Q: What surface of the target does this antibody cover?

A: An almost entirely helical patch on a HEPN domain-containing protein from Vibrio, where charged side chains lie among hydrophobic ones. The structures and binding effects described here may be plausible, but all are computed and none is measured.

Q: Here is the target: MVAKPEDFLETAKRIIESENCSEADQRSAISRSYYAMYHKVLSILDKEPWTYSGRGCHASLITYLEKDSANEESIEQSQLRRLSYLLKQSRDSRVLSDYKLEKEVSPELVKMSILTAEKCIDLADQLANTSGNNSSAG

And here is the starting Fv: VH: QVQLVQSGAEVKKPGASVKVSCKASGYTSNVYFMNWVRQAPGQGLEWMGEINPLLGNTYYDEKFQGRVTMTRDTSISTAYMELSRLRSDDTAVYYCARLQAFLDGSFDYWGQGTTVTVSS VL: DIQMTQSPSFLSASVGDRVTITCRASQSVSSWLAWYQQKPEKAPKRLIYKASTLDSGVPSRFSGSGSGTEFTLTISSLQPEDFATYYCQQDLYAPYTFGQGTKLEIK

Structure prediction before any mutation:
């Protein structure tokens, strides 16, 4: 594997720790934090999320987790909805950081985005471990 | 100096609603999630829900779904928690608490608490 | 939901004693655990976050340890101002559940 979802989060952390961290650097860190979450959630799913007419890949993942995952995934849908909640929180920050140049991005928003990604990755790891814990004899 | 200042004590009858406010100062309040925690007399702490003040998104404990509404007014840095269809076991002190950012997490600053008494 | 269970619920101790309070999570919370101190008629005050990091201004006699499902708060030499109720809380994901509390009283 050339890159892991966690590598995006480590990149985000390095960006905010650099000297002369610009607003563009902060926006990049928010975006990297979100994509760490996005790819981490994808990595623990049994199936490729459904695609929905009129929705991009981010909205499709969220809809899949919330509405259509119960018969497709070994992880219980209530838990996938918790991941969806975290994704929705960071998706809107990523949209702001990537597309709304006229809006200011604060260092505190960057810090919150990194926190959310850390918790999302830890939760995803827990759910993947619980789902794969079927070899009790061995 | 970070401060969370809550509205004053309330006395309510069963079936009524209460709306508690929490005014934030000393930090960029629109970024930090605001949490609500209550404590019945002589009991432990009970998490109720949270709101992202930037986006308005909420997450409520299942126990309060359908009765609690958390809102905010970013222009005055104030969060609100409204609890409807009150009953006597909703008598408690209600706290707001700020979720700390970055890798640290948990609730670093708390409001002073608002006592809500529900009695007939 | 993650259930948080503290033990003991009640603890009687003397000034100078070493005190240990444990907190068990029903499933792993990694290191996303905080400890709070609450005195009567007051809001809780955070002592420790991320399982083992001491909050600013908290005396060094307080320490936290653990990860996963088992966590410990230790007070190395109890002082008069330490008589309070202590709560653990997981903050990995909502609902951010608290333990039932441990009331520490003077012997």
């Amino acid at each position: 594997m050339v890159a892991k979802p966690e590598d995006f989060l480590e990149t985000a952390k390095r960006i905010i720790e650099s000297e002369n961290c610009s607003e563009a650097d902060q926006r990049s860190a928010i975006s990297r934090s979100y994509y760490a979450m996005y790819h981490k959630v994808l990595s623990i799913l049994d199936k490729e999320p459904w695609t929905y007419s009129g929705r991009g890949c981010h909205a499709s993942l969220i809809t899949y987790l919330e509405k259509d995952s119960a018969n497709e995934e070994s992880i219980e849908q209530s838990q996938l909805r918790r991941l969806s909640y975290l994704l929705k929180q960071s998706r809107d920050s990523r949209v702001l950081s990537d597309y709304k140049l006229e809006k200011e991005v604060s260092p505190e928003l960057v810090k919150m985005s990194i926190l959310t990604a850390e918790k999302c990755i830890d939760l995803a790891d827990q759910l993947a471990n619980t789902s794969g814990n079927n070899s009790s004899a061995g | 100096q970070v401060q969370l200042v809550q509205s004053g004590a309330e006395v309510k009858k069963p079936g009524a609603s209460v709306k508690v406010s929490c005014k934030a100062s000393g930090y960029t309040s629109n970024v930090y999630f605001m949490n609500w925690v209550r404590q019945a007399p002589g009991q432990g702490l009970e998490w109720m829900g949270e709101i992202n003040p930037l986006l308005g998104n909420t997450y409520y404990d299942e126990k309060f779904q359908g009765r609690v509404t958390m809102t905010r007014d970013t222009s005055i840095s104030t969060a609100y928690m409204e609890l409807s269809r009150l009953r006597s076991d909703d008598t408690a002190v209600y706290y707001c608490a700020r979720l700390q950012a970055f890798l640290d997490g948990s609730f670093d600053y708390w409001g002073q608490g608002t006592t809500v008494t529900v009695s007939s | 939901d993650i259930q948080m269970t503290q033990s003991p619920s009640f603890l009687s101790a003397s000034v100078g004693d070493r005190v240990t309070i444990t907190c068990r999570a029903s499933q792993s919370v990694s290191s996303w655990l905080a400890w709070y101190q609450q005195k009567p008629e007051k809001a809780p005050k955070r002592l420790i976050y991320k399982a083992s990091t001491l909050d600013s201004g908290v005396p060094s006699r307080f320490s936290g340890s653990g990860s996963g499902t088992e966590f410990t708060l230790t007070i190395s030499s109890l002082q008069p101002e330490d008589f309070a109720t202590y709560y653990c809380q997981q903050d990995l994901y909502a609902p951010y559940t608290f333990g039932q509390g441990t009331k520490l009283e003077i012997k």

How are the residues labelled?

A: H: and L: mark the antibody's heavy and light chains, and target residues have no prefix. Numbering is sequential along each chain. Each mutant is compared with the working design, the best so far.

Q: What does L:Trp32→Tyr do?

A: This CDR-L1 tryptophan lies against Leu115, Glu118, Lys119 and Asp122, and hydrogen bonds to Asp122. With tyrosine, predicted binding is far weaker. The mutant cannot be placed reliably, though the smaller ring probably covers less of this helix.

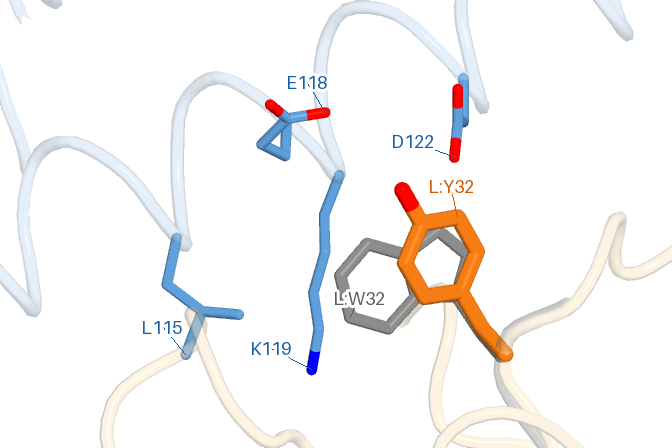
L:Trp32→Tyr, laid onto the earlier design's pose near Leu115, Glu118, Lys119 and Asp122, with the old side chain gray, the new one orange and target residues blue. Only one of the repeated predictions is pictured each time, with dashes for its possible hydrogen bonds; the text follows the consensus of the predictions, so the two can differ.

Q: And H:Ala101→Glu, in CDR-H3?

A: The alanine sits against Lys111 and Met112. The mutant ranks far lower. Its position on the target is also uncertain, but a long, charged side chain may not fit where a methyl group does.

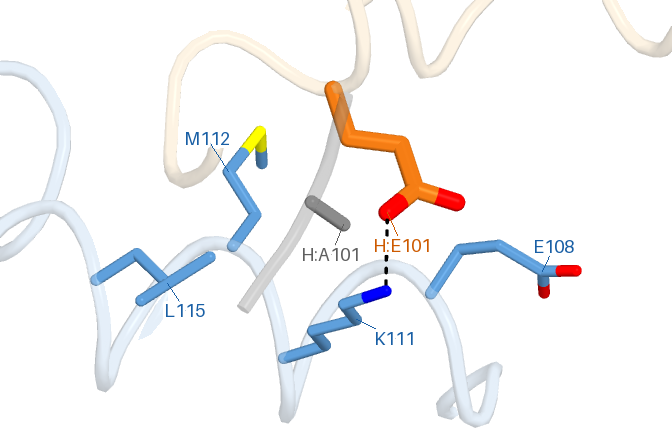
H:Ala101→Glu beside Glu108, Lys111, Met112 and Leu115.

Q: How does H:Asn57→Tyr fare?

A: The asparagine, in CDR-H2, only grazes Gln89. This mutant scores far above the start and becomes the working design. Tyrosine rests against Tyr85, Lys88 and Gln89 and hydrogen bonds to Asp92, so it probably fills an unused space with both a ring and a polar tip. Arg82 also trades its salt bridge with L:Asp1 for one with H:Glu50.

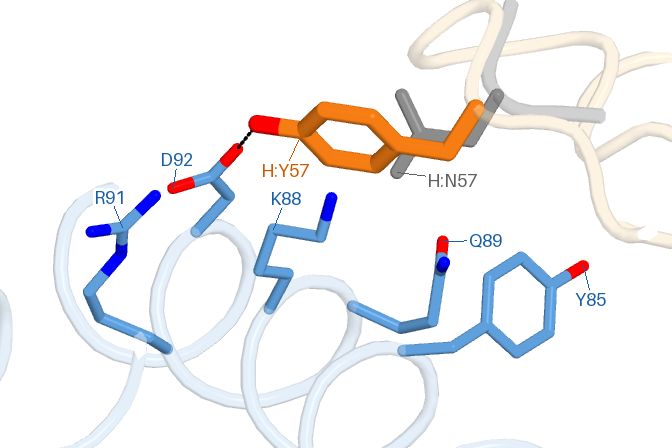
H:Asn57→Tyr among Tyr85, Lys88, Gln89, Arg91 and Asp92.

Q: What about H:Phe102→Leu?

A: This CDR-H3 phenylalanine leans on Lys111. The ranking is about level, and phenylalanine stays. Leucine makes the same contact, which suggests that either hydrophobic side chain can lie along the lysine's carbon stem.

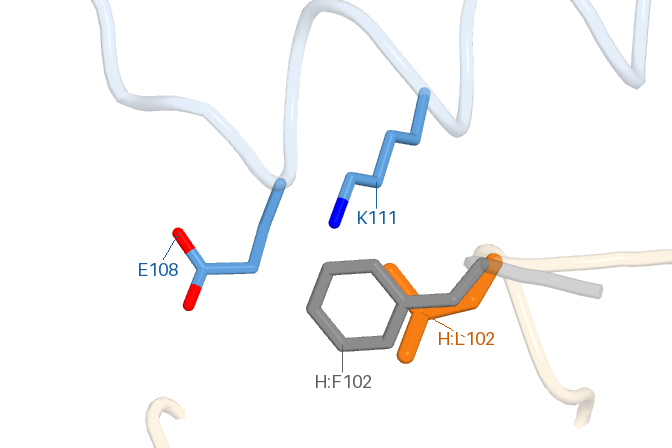
H:Phe102→Leu near Glu108 and Lys111.

Q: Suppose H:Phe33→Trp and H:Tyr57→Thr come together?

A: H:Phe33, in CDR-H1, touches Tyr85, Gln89 and Met112, next to the patch that H:Tyr57 covers. The pair ranks far worse. Tryptophan keeps the same partners, while threonine holds no lasting contact, and the H:Glu50 salt bridge disappears. Losing the tyrosine is a plausible cause, but the two mutations are not separated here.

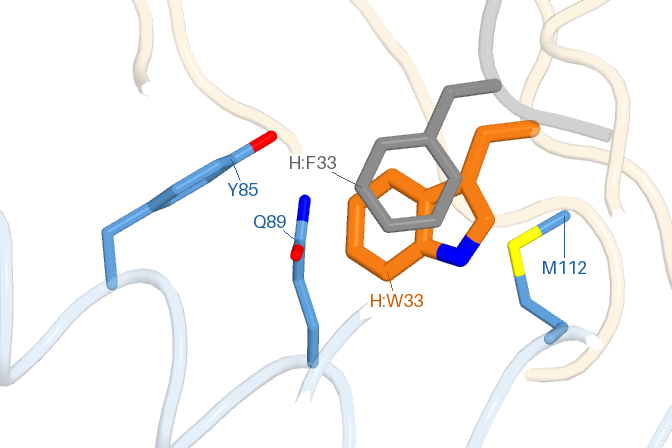
H:Phe33→Trp with Tyr85, Gln89 and Met112.

Q: What happens with H:Val31→Asn?

A: The valine, also in CDR-H1, presses against Glu108. Predicted binding is much weaker after the mutation. Asparagine merely brushes Ser106 and Met112, so the likely cost is the lost packing against Glu108.

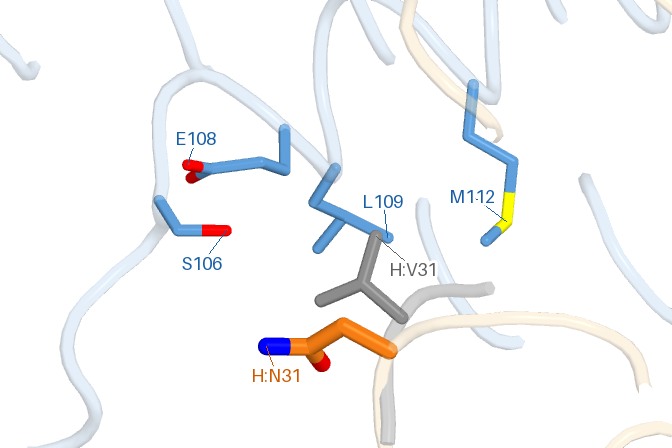
H:Val31→Asn near Ser106, Glu108, Leu109 and Met112.

Q: And with H:Leu55→Phe, in CDR-H2?

A: Leucine touches Asp92. The mutant ranks higher and is carried forward as the working design. Phenylalanine keeps that contact and extends to Ser93, probably because its flat ring spans more of the helix surface.

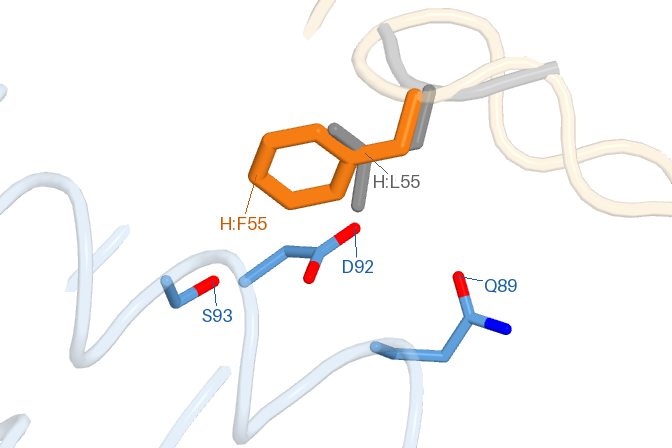
H:Leu55→Phe beside Gln89, Asp92 and Ser93.

Q: What comes of combining H:Val31→Arg and L:Tyr96→Asp?

A: The valine meets Glu108, and the CDR-L3 tyrosine hydrogen bonds to Arg82 and Lys119. This mutant scores below the working design. Both new residues form salt bridges, arginine with Glu108 and aspartate with Arg82, and the arginine also touches Ser106. However, the hydrogen bond to Lys119 goes, H:Glu50 loses its bridge to Arg82, H:Phe33 leaves Tyr85 and H:Leu54 leaves Leu109. The new charge pairs apparently do not repay those losses.

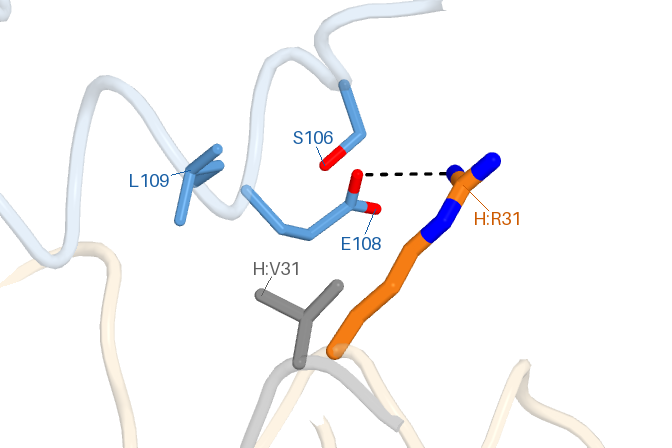
H:Val31→Arg with Ser106, Glu108 and Leu109.

Q: What does the reversal H:Tyr57→Asn show?

A: The tyrosine now covers Tyr85, Lys88, Gln89 and Asp92, with hydrogen bonds to Arg91 and Asp92. Without it, predicted binding is far weaker. Asparagine finds no stable partner, and H:Phe33 and H:Glu50 lose their respective holds on Tyr85 and Arg82. The tyrosine therefore seems to support its neighbours' contacts as well as making its own.

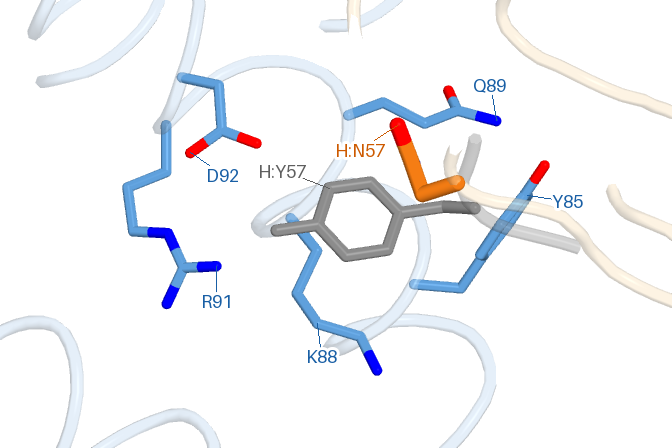
H:Tyr57→Asn among Tyr85, Lys88, Gln89, Arg91 and Asp92.

Q: How about H:Gln100→Thr with H:Asp104→Gly?

A: Both CDR-H3 residues only skim Leu115. The double mutant ranks better, and both mutations join the working design. Contact remains faint, with threonine near Met112 and Leu115 and glycine near Leu115, so it does not explain the gain. The loop may settle more easily, but neither mutation can be credited alone.

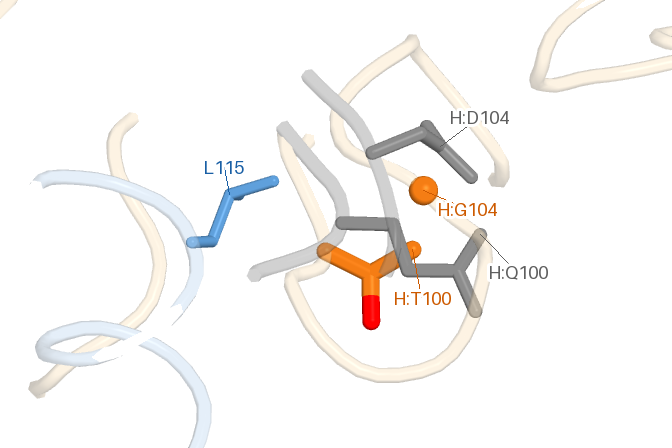
H:Asp104→Gly and H:Gln100→Thr near Leu115.

Q: And H:Phe33→Tyr together with L:Trp32→Tyr?

A: The phenylalanine contacts Tyr85, Gln89 and Met112, while the tryptophan covers Leu115, Glu118 and Lys119 and hydrogen bonds to Asp122. The combination ranks lower. H:Tyr33 no longer meets Tyr85, and L:Tyr32 keeps Lys119 and the Asp122 bond but gives up Leu115 and Glu118. L:Leu92 also comes away from Asp122 and Leu123. Thinner packing at either site could be responsible.

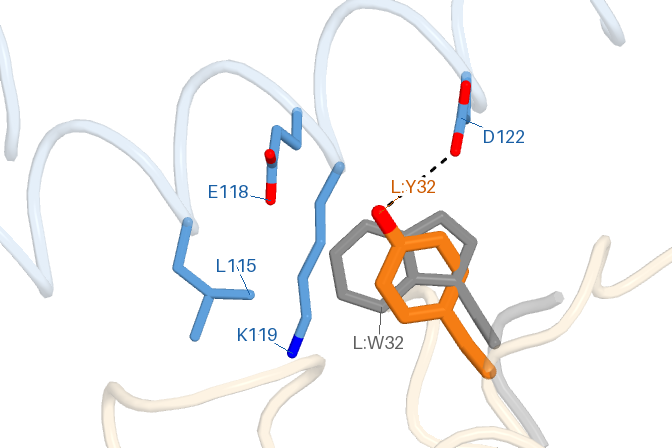
L:Trp32→Tyr against Leu115, Glu118, Lys119 and Asp122.

Q: Where does L:Tyr96→Asn land?

A: The tyrosine hydrogen bonds to Arg82 and Lys119. Predicted binding is essentially unchanged, and the mutation is not kept. Asparagine makes no persistent contact, so those bonds may add little, perhaps because water can replace them.

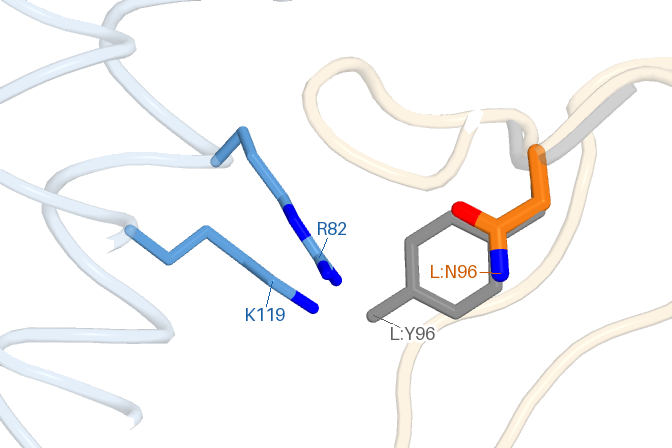
L:Tyr96→Asn near Arg82 and Lys119.

Q: What is the effect of H:Phe55→Asn?

A: The ring lies across Asp92 and Ser93. The mutant ranks worse. Asparagine hydrogen bonds to Asp92, but the ring's packing is gone, and H:Tyr57 loses its bonds to Arg91 and Asp92. The new polar contact seems a poor exchange.

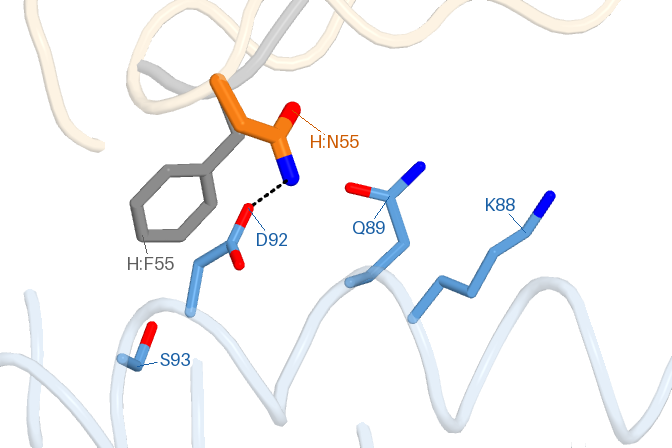
H:Phe55→Asn with Lys88, Gln89, Asp92 and Ser93.

Q: And of H:Phe55→Thr?

A: This replaces the same ring over Asp92 and Ser93, and it scores far below the working design. Threonine touches Asp92 but not Ser93, while H:Tyr57 loses both its packing and its hydrogen bond with Asp92. A short side chain probably cannot hold this part of the loop in place.

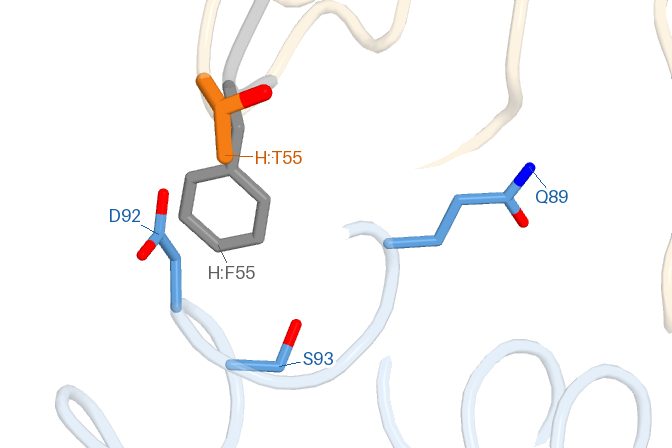
H:Phe55→Thr beside Gln89, Asp92 and Ser93.

Q: What about L:Tyr93→Phe, in CDR-L3?

A: The tyrosine rests on Leu123. The two designs rank about the same, so tyrosine remains. Phenylalanine still meets Leu123 and also touches Gln126, suggesting that the hydroxyl is dispensable here.

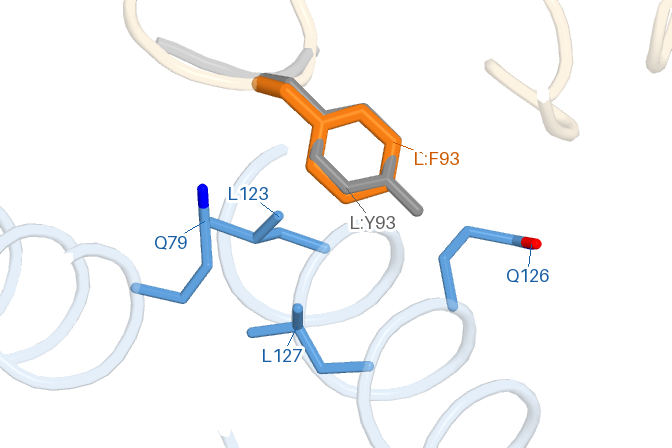
L:Tyr93→Phe near Gln79, Leu123, Gln126 and Leu127.

Q: How do H:Phe55→Lys and L:Ser28→Thr do as a pair?

A: The phenylalanine covers Asp92 and Ser93, and the CDR-L1 serine hardly reaches Gln126. Predicted binding is far weaker. Lysine touches Asp92 without forming a salt bridge, and H:Tyr57 loses packing with Gln89 and Asp92 and its bond to Arg91. Threonine does settle against Gln126, and L:Lys50 pairs with Glu118. Given the other mutants of H:Phe55, the missing ring is the likelier cause, although this pair cannot establish that.

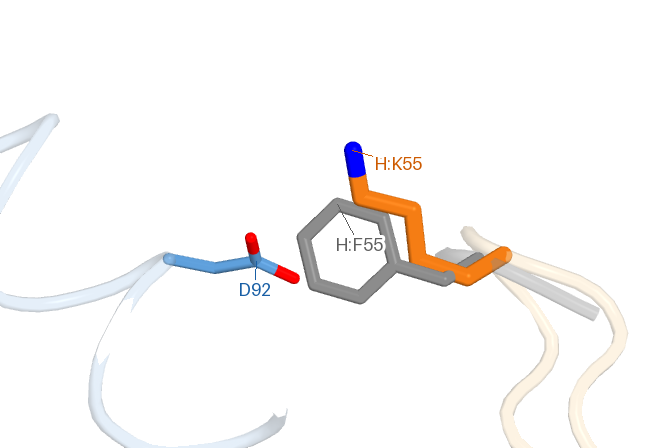
H:Phe55→Lys beside Asp92, with the old binder laid onto the new pose.

Q: Which design ranks highest overall?

A: The one carrying H:Leu55→Phe, H:Asn57→Tyr, H:Gln100→Thr and H:Asp104→Gly. It ranks far above the start, and its interface is predicted with confidence.

Its sequence is: VH: QVQLVQSGAEVKKPGASVKVSCKASGYTSNVYFMNWVRQAPGQGLEWMGEINPLFGYTYYDEKFQGRVTMTRDTSISTAYMELSRLRSDDTAVYYCARLTAFLGGSFDYWGQGTTVTVSS VL: DIQMTQSPSFLSASVGDRVTITCRASQSVSSWLAWYQQKPEKAPKRLIYKASTLDSGVPSRFSGSGSGTEFTLTISSLQPEDFATYYCQQDLYAPYTFGQGTKLEIK

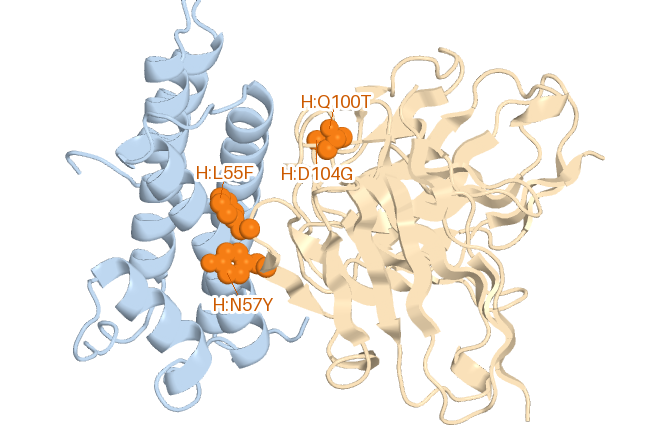
The whole final complex, with the target pale blue, the binder pale orange and side chains that differ from the start as orange spheres.

Q: So what does this target want from a binder?

A: The predictions favor broad aromatic side chains laid against its helices. The clearest is H:Tyr57, whose ring covers Tyr85, Lys88 and Gln89 and which hydrogen bonds to Arg91 and Asp92. Beside it, H:Phe55 spans Asp92 and Ser93, and L:Trp32 covers the surface from Leu115 to Asp122. Compact nonpolar residues are favored at H:Val31, against Glu108, and at H:Ala101, against Lys111 and Met112. H:Thr100 and H:Gly104 are favored as a pair. H:Phe33 looks worth keeping, though it is only varied alongside other mutations.

There is room for leucine at H:Phe102, phenylalanine at L:Tyr93 and asparagine at L:Tyr96. The predictions argue against shrinking or removing the three key aromatic side chains, putting glutamate at H:Ala101, or giving up packing for a new hydrogen bond or salt bridge, even on so charged a surface.